The binder covered a patch of an ASCH domain-containing protein from Fibrobacteraceae, where strands, a helical stretch and loops presented aromatic rings among positively charged side chains.

Target sequence: MKTLTLSLKKQWFDKIKSGEKKEEYRENSEYWQRRLYRSMDANDAEFKNFDRLVFTLGYPNAGDKERRLVFKNPRIRIGTGRPEWGAEPGKQYFVITWED

The starting design was a 73-residue minibinder: MIKLDLDEDDDELIVEVIGELKKMSADEIRRYLRENASRRDVRILLAHMENSGLPDEDAADRKVFRVLKEALQ

A model of the two together, with the target as the first chain:
Amino acid sequence: MKTLTLSLKKQWFDKIKSGEKKEEYRENSEYWQRRLYRSMDANDAEFKNFDRLVFTLGYPNAGDKERRLVFKNPRIRIGTGRPEWGAEPGKQYFVITWED
Amino acid sequence: MIKLDLDEDDDELIVEVIGELKKMSADEIRRYLRENASRRDVRILLAHMENSGLPDEDAADRKVFRVLKEALQ
Repeated sequence: MKTLTLSLKKQWFDKIKSGEKKEEYRENSEYWQRRLYRSMDANDAEFKNFDRLVFTLGYPNAGDKERRLVFKNPRIRIGTGRPEWGAEPGKQYFVITWED
Repeated sequence: MIKLDLDEDDDELIVEVIGELKKMSADEIRRYLRENASRRDVRILLAHMENSGLPDEDAADRKVFRVLKEALQ
């Protein structure tokens, strides 16, 4: 089992917990490219496979279930995000979605 | 002997380590890093905080962040 764990500010954590926010964004930066791509070959770019997605509210201790949200089978694409969910209009992100 | 030896892809452990550091005083964090962390480990922890932001911007997050930055200077 391979888990992607992402830390969030309270505003976005709460909106994901409520079901309002359906996707999360990360900068298309060198840091996130290293974290998310298995291969960045221009003819065969491929994301890492994750089975599980965990969102944390900040940096909780182990076992703090109130500050964790767990989802299955996250998917990653390149795209623009929604401004109401923290994306700058027109900016390209790693867009992360999940199964309920 | 270096005991932490982080994998930069092990987000879950990185988050948990930062959470434990938040419970320590600045001096306790310095001692912990000296005893248990390589320079590479410190870089991994710091990069995670820089790229995830300082959620909630509380004093504990700022304290850990400050001490990690100091350790790399």

All structures and binding changes were computed by a predictive model, not measured. Every edit was made in the binder and judged against the working design, the best one so far.

## Design 1: helix 4

Ala59→Glu gave a predicted equivalent binder. Neither side chain made steady contact with the target, which probably explained why the added charge mattered little. The starting sequence remained the working design.

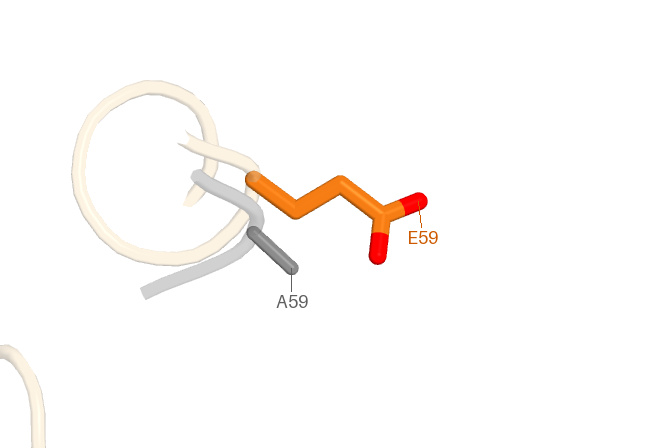
Ala59→Glu, with no target residue near enough to draw; close-ups show old side chains in gray, new ones in orange and target residues in blue. These views use one predicted model apiece and draw its polar contacts as dashes; the text counts only contacts that most of the models share.

## Design 2: helix 1 and a loop

With Glu16→Lys/Ile18→Val/Gly53→Ser, modelled binding held steady. Lys16 gave up packing on target Ala62 and a salt bridge to target Arg68. Val18 still met target Tyr59, while Ser53 added packing on target Leu8 and Lys9. Gains and losses may have cancelled, and the edits were dropped.

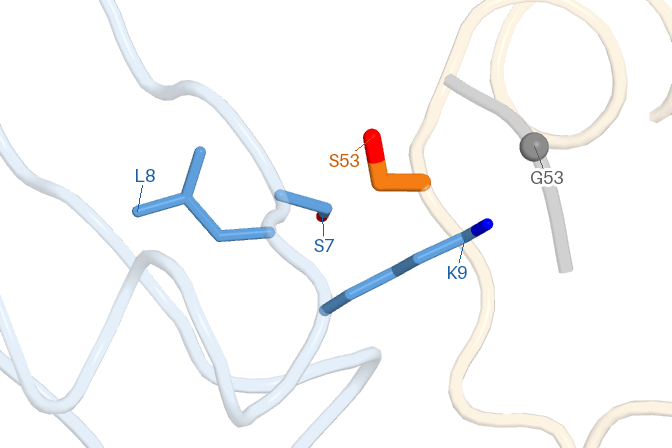
Gly53→Ser with target Ser7, Leu8 and Lys9.

## Design 3: helices 1 and 3

Calculations indicated that Asp11→Glu/Val15→Ile/Asn51→Arg strongly disfavored complex formation. The longer Glu11 kept the salt bridge to target Arg35 but lost aspartate's hydrogen bond to the backbone of target Thr5. Arg51 touched target Tyr31 but, unlike asparagine, not Trp32. Ile15 preserved packing on target Tyr59 and Pro60, so suspicion fell on the other edits. None was kept.

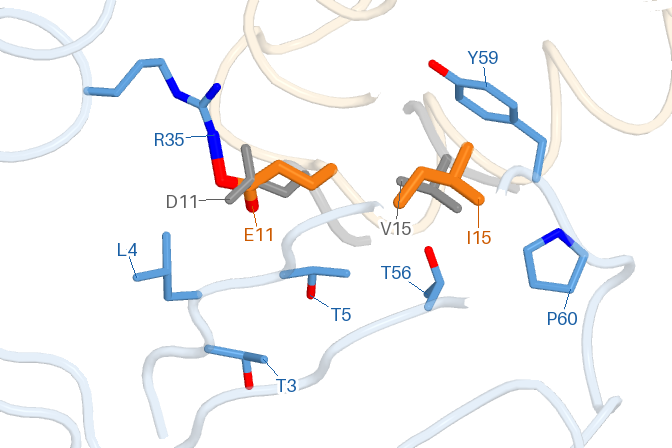
Val15→Ile/Asp11→Glu with target Thr5, Arg35, Tyr59 and Pro60.

## Design 4: position 11

The Asp11→Tyr design was predicted to associate less readily than the working design and was set aside. The ring packed on target Thr5 and Arg35, but aspartate's hydrogen bond and salt bridge vanished, as did binder Asp9's bridge to that arginine. Packing apparently could not replace a short, charged side chain here.

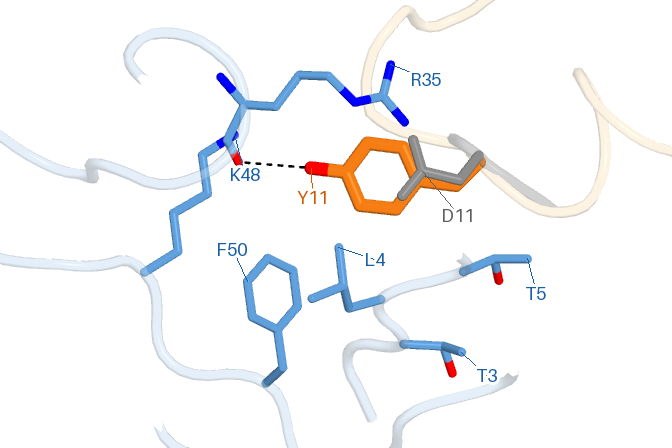
Asp11→Tyr with target Thr5, Arg35 and Lys48.

## Design 5: position 19

Gly19→Ala outperformed the working design in the model. Glycine had grazed target Tyr59 and Asn61; alanine also brushed Pro60, and binder Lys23 gained a hydrogen bond to target Asn61. Alanine favors helices, so it may have steadied helix 1 while fitting a small gap. This became the working design.

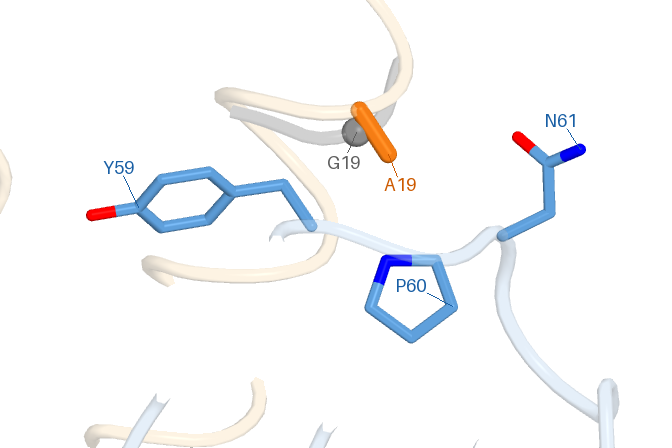
Gly19→Ala with target Tyr59, Pro60 and Asn61.

## Design 6: position 22

Lys22→Arg yielded a comparable binder by prediction. Arginine packed on target Tyr59, which lysine had only skimmed, but binder His48 lost its hydrogen bond to that tyrosine. The apparently even trade left lysine in place.

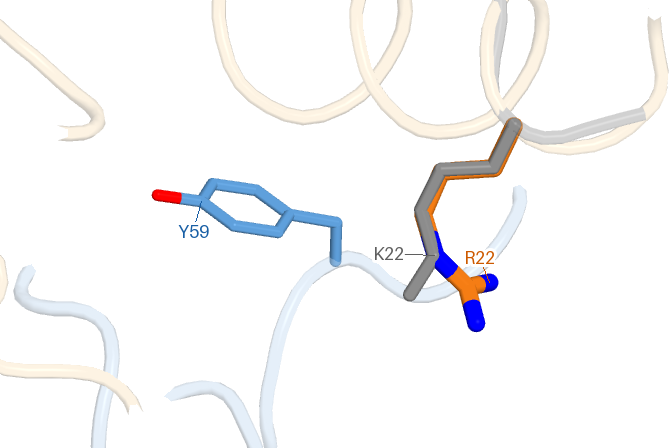
Lys22→Arg with target Tyr59.

## Design 7: helices 1 and 3

With Lys22→Arg/Met49→Ile/Ser52→Gln, modelled binding dropped. Arg22 again packed on target Tyr59, but Ile49 scarcely reached the ring that methionine had covered. Gln52 exchanged serine's hydrogen bond to that tyrosine for bonds to target Arg26 and the Ser7 backbone. Binder Asn51 left target Trp32, and binder His48 lost its bond to the tyrosine. Helix 3 may have sat less well against the aromatics, and the set was discarded.

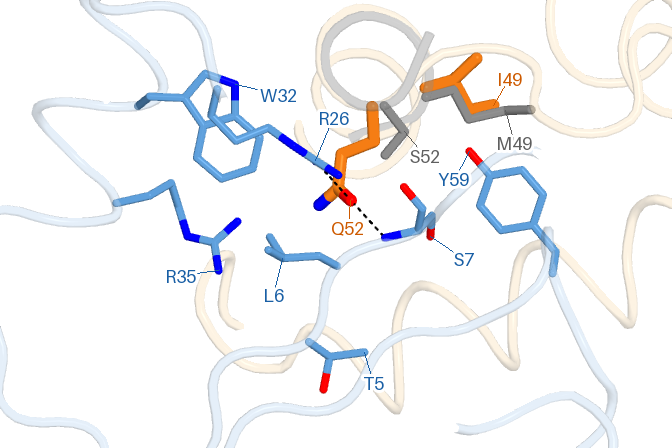
Ser52→Gln/Met49→Ile with target Ser7, Arg26, Trp32 and Tyr59.

## Design 8: two helices and a loop

Lys22→Met/Asn51→Gly/Glu57→Gly was calculated to disfavor the complex heavily. The binder adopted a different pose, with Met22 near target Tyr31 and Arg35, and Gly51 bonded backbone to backbone with target Thr5. Asn51's packing on target Tyr31 and Trp32 was gone, along with Glu57's salt bridge to target Lys9. Removing those side chains plausibly unmoored the binder. The working design stood.

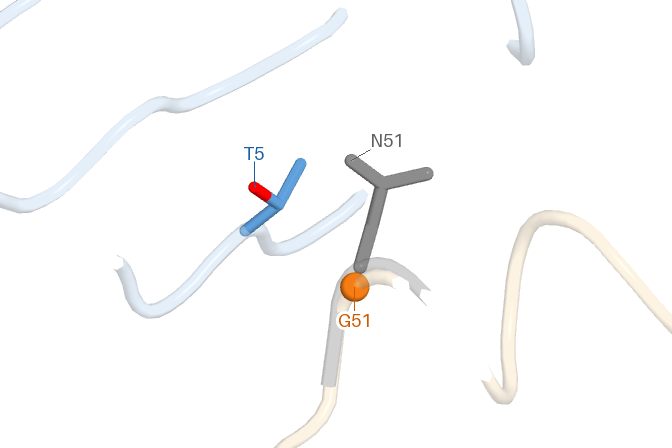
Asn51→Gly with target Thr5, the old binder laid onto the new pose.

## Design 9: helices 1 and 3

The Glu16→Asn/Lys22→Arg/Ser52→Gln design was expected to associate as readily as the working design. Asn16 maintained packing on target Ala62, Arg22 only grazed target Tyr59, and Gln52 again bonded to target Ser7 and Arg26. Glutamine therefore seemed insufficient by itself to explain design 7. Nothing was carried forward.

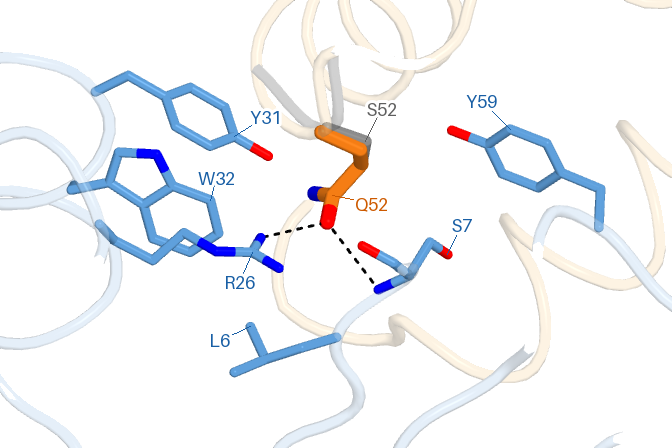
Ser52→Gln with target Ser7, Arg26, Trp32 and Tyr59.

## Design 10: helices 1 and 3

Ala19→Trp/Lys22→Trp/Ser52→Thr underperformed in the model. Both tryptophans packed on target Tyr59, with Trp19 also covering Pro60 and Asn61. However, binder Lys23 lost its bond to target Asn61, and Thr52 traded serine's bond to the tyrosine for packing on target Trp32. The extra bulk may have crowded the site, and it was not retained.

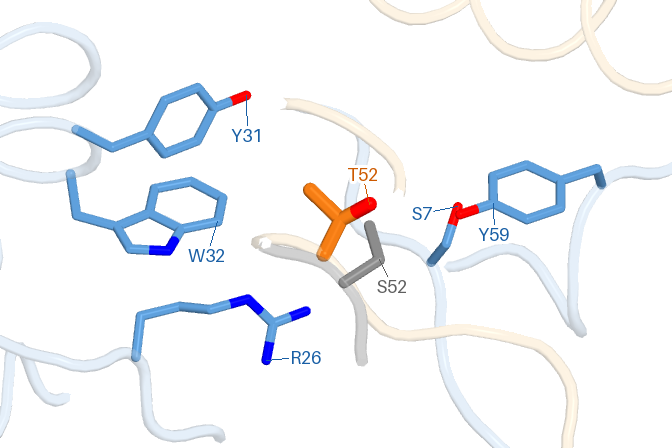
Ser52→Thr with target Tyr31, Trp32 and Tyr59.

## Design 11: two helices and a loop

Glu16→Tyr/Ala47→Ser/Gly53→Arg produced a predicted equivalent binder. Tyr16 and Ser47 preserved packing on target Ala62 and Tyr31, respectively. Arg53 gained a backbone bond to target Lys9 and a salt bridge to target Glu24, but approached the target's positive Lys21 and Arg26. Attraction and repulsion may have balanced, and the working design stayed unchanged.

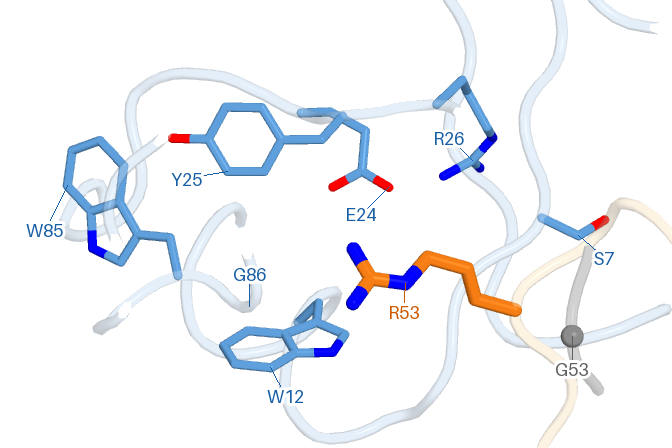
Gly53→Arg with target Glu24, Tyr25 and Arg26.

## Design 12: helices 3 and 4

With Met49→Ile/Asn51→His/Asp61→Asn, modelled binding rose. Ile49 retained packing on target Tyr59 and added a hydrogen bond through its backbone. His51 kept contact with target Tyr31 and Trp32 and gained a backbone bond to the latter. Binder Asn61, like aspartate, hardly touched the target, while binder Glu57 gained a bond to the backbone of target Lys10.

Helix 3 seemed better seated, although no single edit could be credited, and Ile49 had fitted more loosely in design 7. All three edits entered the working design.

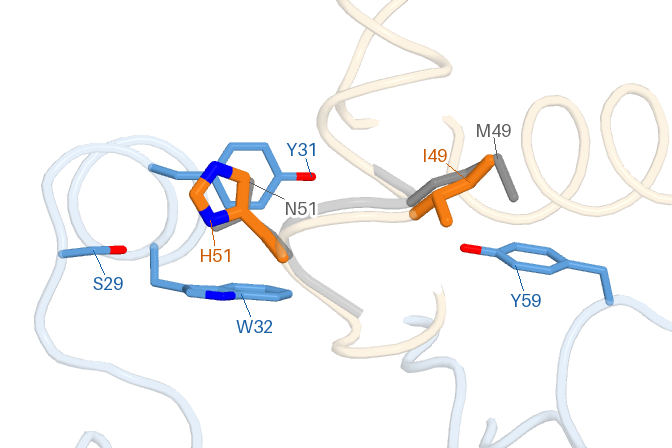
Asn51→His/Met49→Ile with target Tyr31, Trp32 and Tyr59.

## Design 13: position 52

Calculations showed Ser52→Leu strongly disfavoring complex formation. Serine had sat lightly beside target Ser7 and Tyr59. Leucine packed on target Leu6 and Trp32, but the backbone-mediated bonds of binder His51 and Glu57 disappeared. Since polar glutamine had been tolerated in design 9, leucine's branched, nonpolar shape was a likelier problem than size alone. Serine stayed.

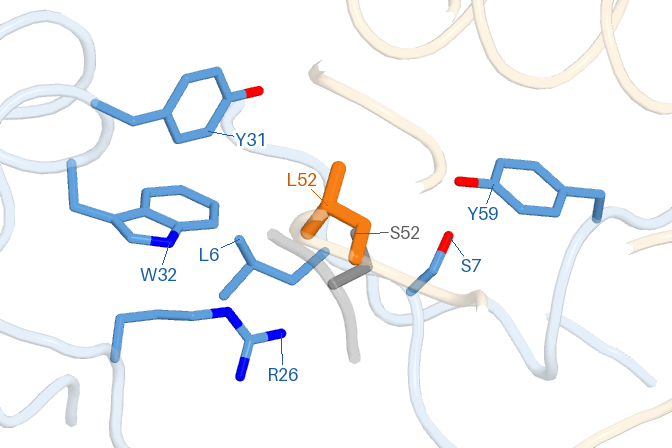
Ser52→Leu with target Leu6, Ser7, Trp32 and Tyr59.

## Design 14: two helices and a loop

The Lys22→Arg/His51→Phe/Glu57→Leu design was predicted to associate about as readily as the working design. Phe51 kept packing on target Tyr31 and the backbone bond to Trp32, though it no longer packed on that tryptophan. Leu57 still lay against target Lys9 but lost the bond to Lys10. Arg22's firmer contact with target Tyr59 may have compensated. The edits were not adopted.

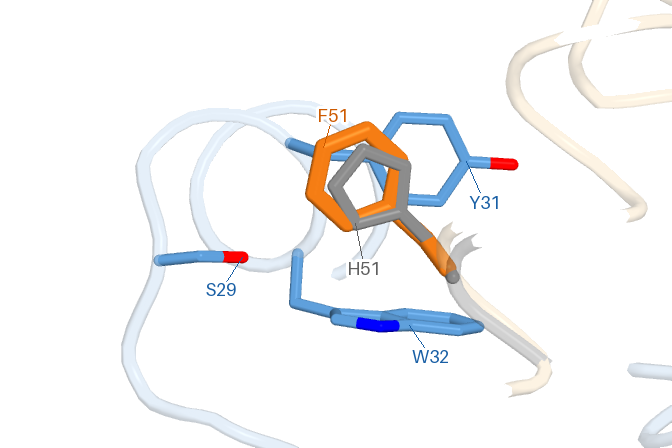
His51→Phe with target Ser29, Tyr31 and Trp32.

## Design 15: helix 1

Glu16→Leu/Ala19→Val/Glu20→Asp fell far short of the working design in the model. Leu16 still packed on target Ala62, and Asp20 lost a faint contact with target Asn61. Val19 pressed on target Tyr59, Pro60 and Asn61, while binder Val15 left the proline and binder Ile49 and His51 lost their backbone bonds. Valine, bulkier and less helix-friendly than alanine, may have displaced the binder. The set was dropped.

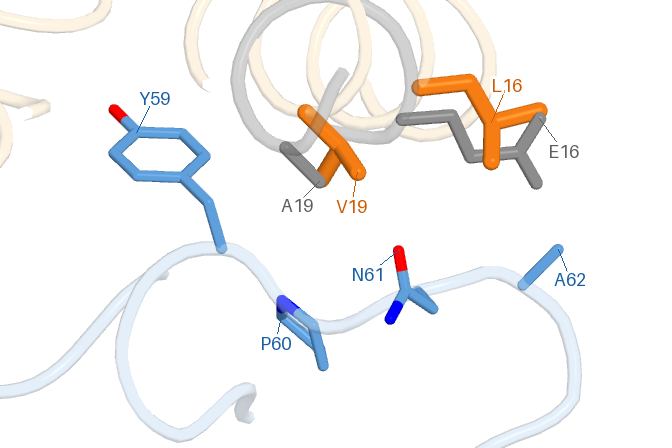
Ala19→Val/Glu16→Leu with target Tyr59, Pro60, Asn61 and Ala62.

## Design 16: loops and helix 3

Asp9→Val/Ile49→Tyr/Leu54→Glu gave a severely impaired binder by prediction. Val9 could not reproduce the salt bridges to target Arg35 and Lys48. Tyr49 packed on target Tyr59 without the backbone bond, and Glu54 surrendered leucine's packing on target Ser7, Lys9 and Tyr59. Losing both charge pairing and hydrophobic cover plausibly explained the decline, and none of the edits was kept.

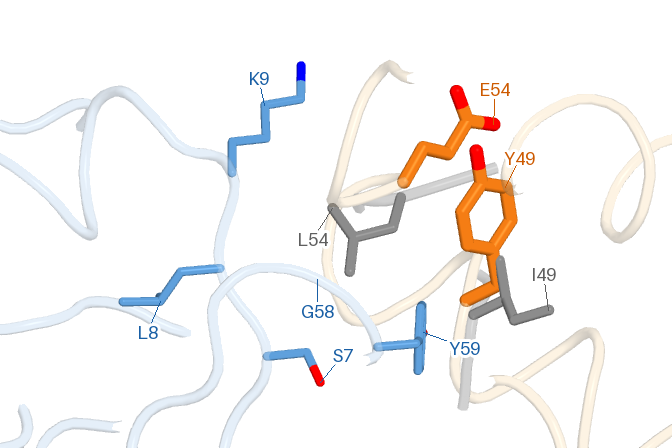
Leu54→Glu/Ile49→Tyr with target Ser7, Lys9 and Tyr59.

## Design 17: a loop and helix 1

With Glu8→Asn/Asp11→Thr/Ala19→Val, modelled binding fell sharply. Asn8 lost the salt bridge to target Arg34. Thr11 preserved the bond to target Thr5 but could not pair charges with target Arg35, which also lost its bridge to binder Asp9. Val19 again packed on target Pro60 as binder Val15 left it. Neutralized acids and crowding could both have contributed, and the edits were discarded.

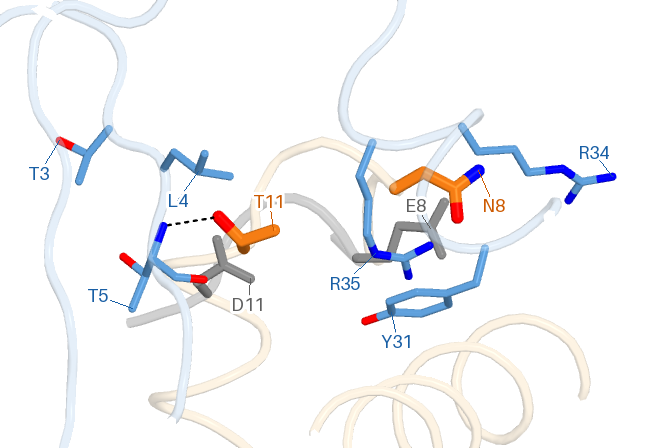
Asp11→Thr/Glu8→Asn with target Thr5, Arg34 and Arg35.

## What the target wanted

Design 12 was the overall best, carrying Gly19→Ala/Met49→Ile/Asn51→His/Asp61→Asn. It was predicted to bind far better than the start, with a confidently modelled interface.

Final sequence: MIKLDLDEDDDELIVEVIAELKKMSADEIRRYLRENASRRDVRILLAHIEHSGLPDEDAANRKVFRVLKEALQ

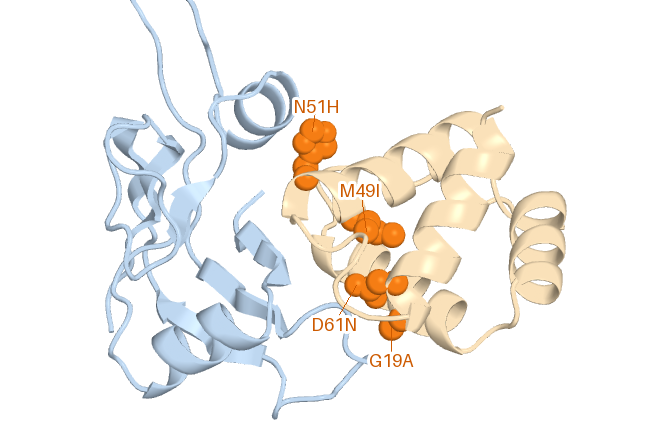
The final complex, with the target pale blue, the binder pale orange and side chains changed from the start as orange spheres.

The predictions favored acidic binder residues at positions 8, 9 and 11, facing target Arg34, Arg35 and Lys48. Of the residues tried at 11, only aspartate combined a salt bridge with the backbone bond to target Thr5.

Around target Tyr59, they favored hydrophobic packing from binder Val15, Ile18, Ile49 and Leu54, hydrogen bonding from binder His48, and a small alanine at 19. Against target Tyr31 and Trp32, binder His51 served well, with phenylalanine tolerated in combination and serine preferred next door at 52. Binder positions 16, 22, 53 and 59 appeared more forgiving.

The model argued most directly against tyrosine at 11 and leucine at 52. Evidence from combined edits also cautioned against neutralizing the acidic cluster, or placing valine or tryptophan at 19, glycine or arginine at 51, or glutamate at 54. Extra packing rarely helped when it displaced existing polar bonds.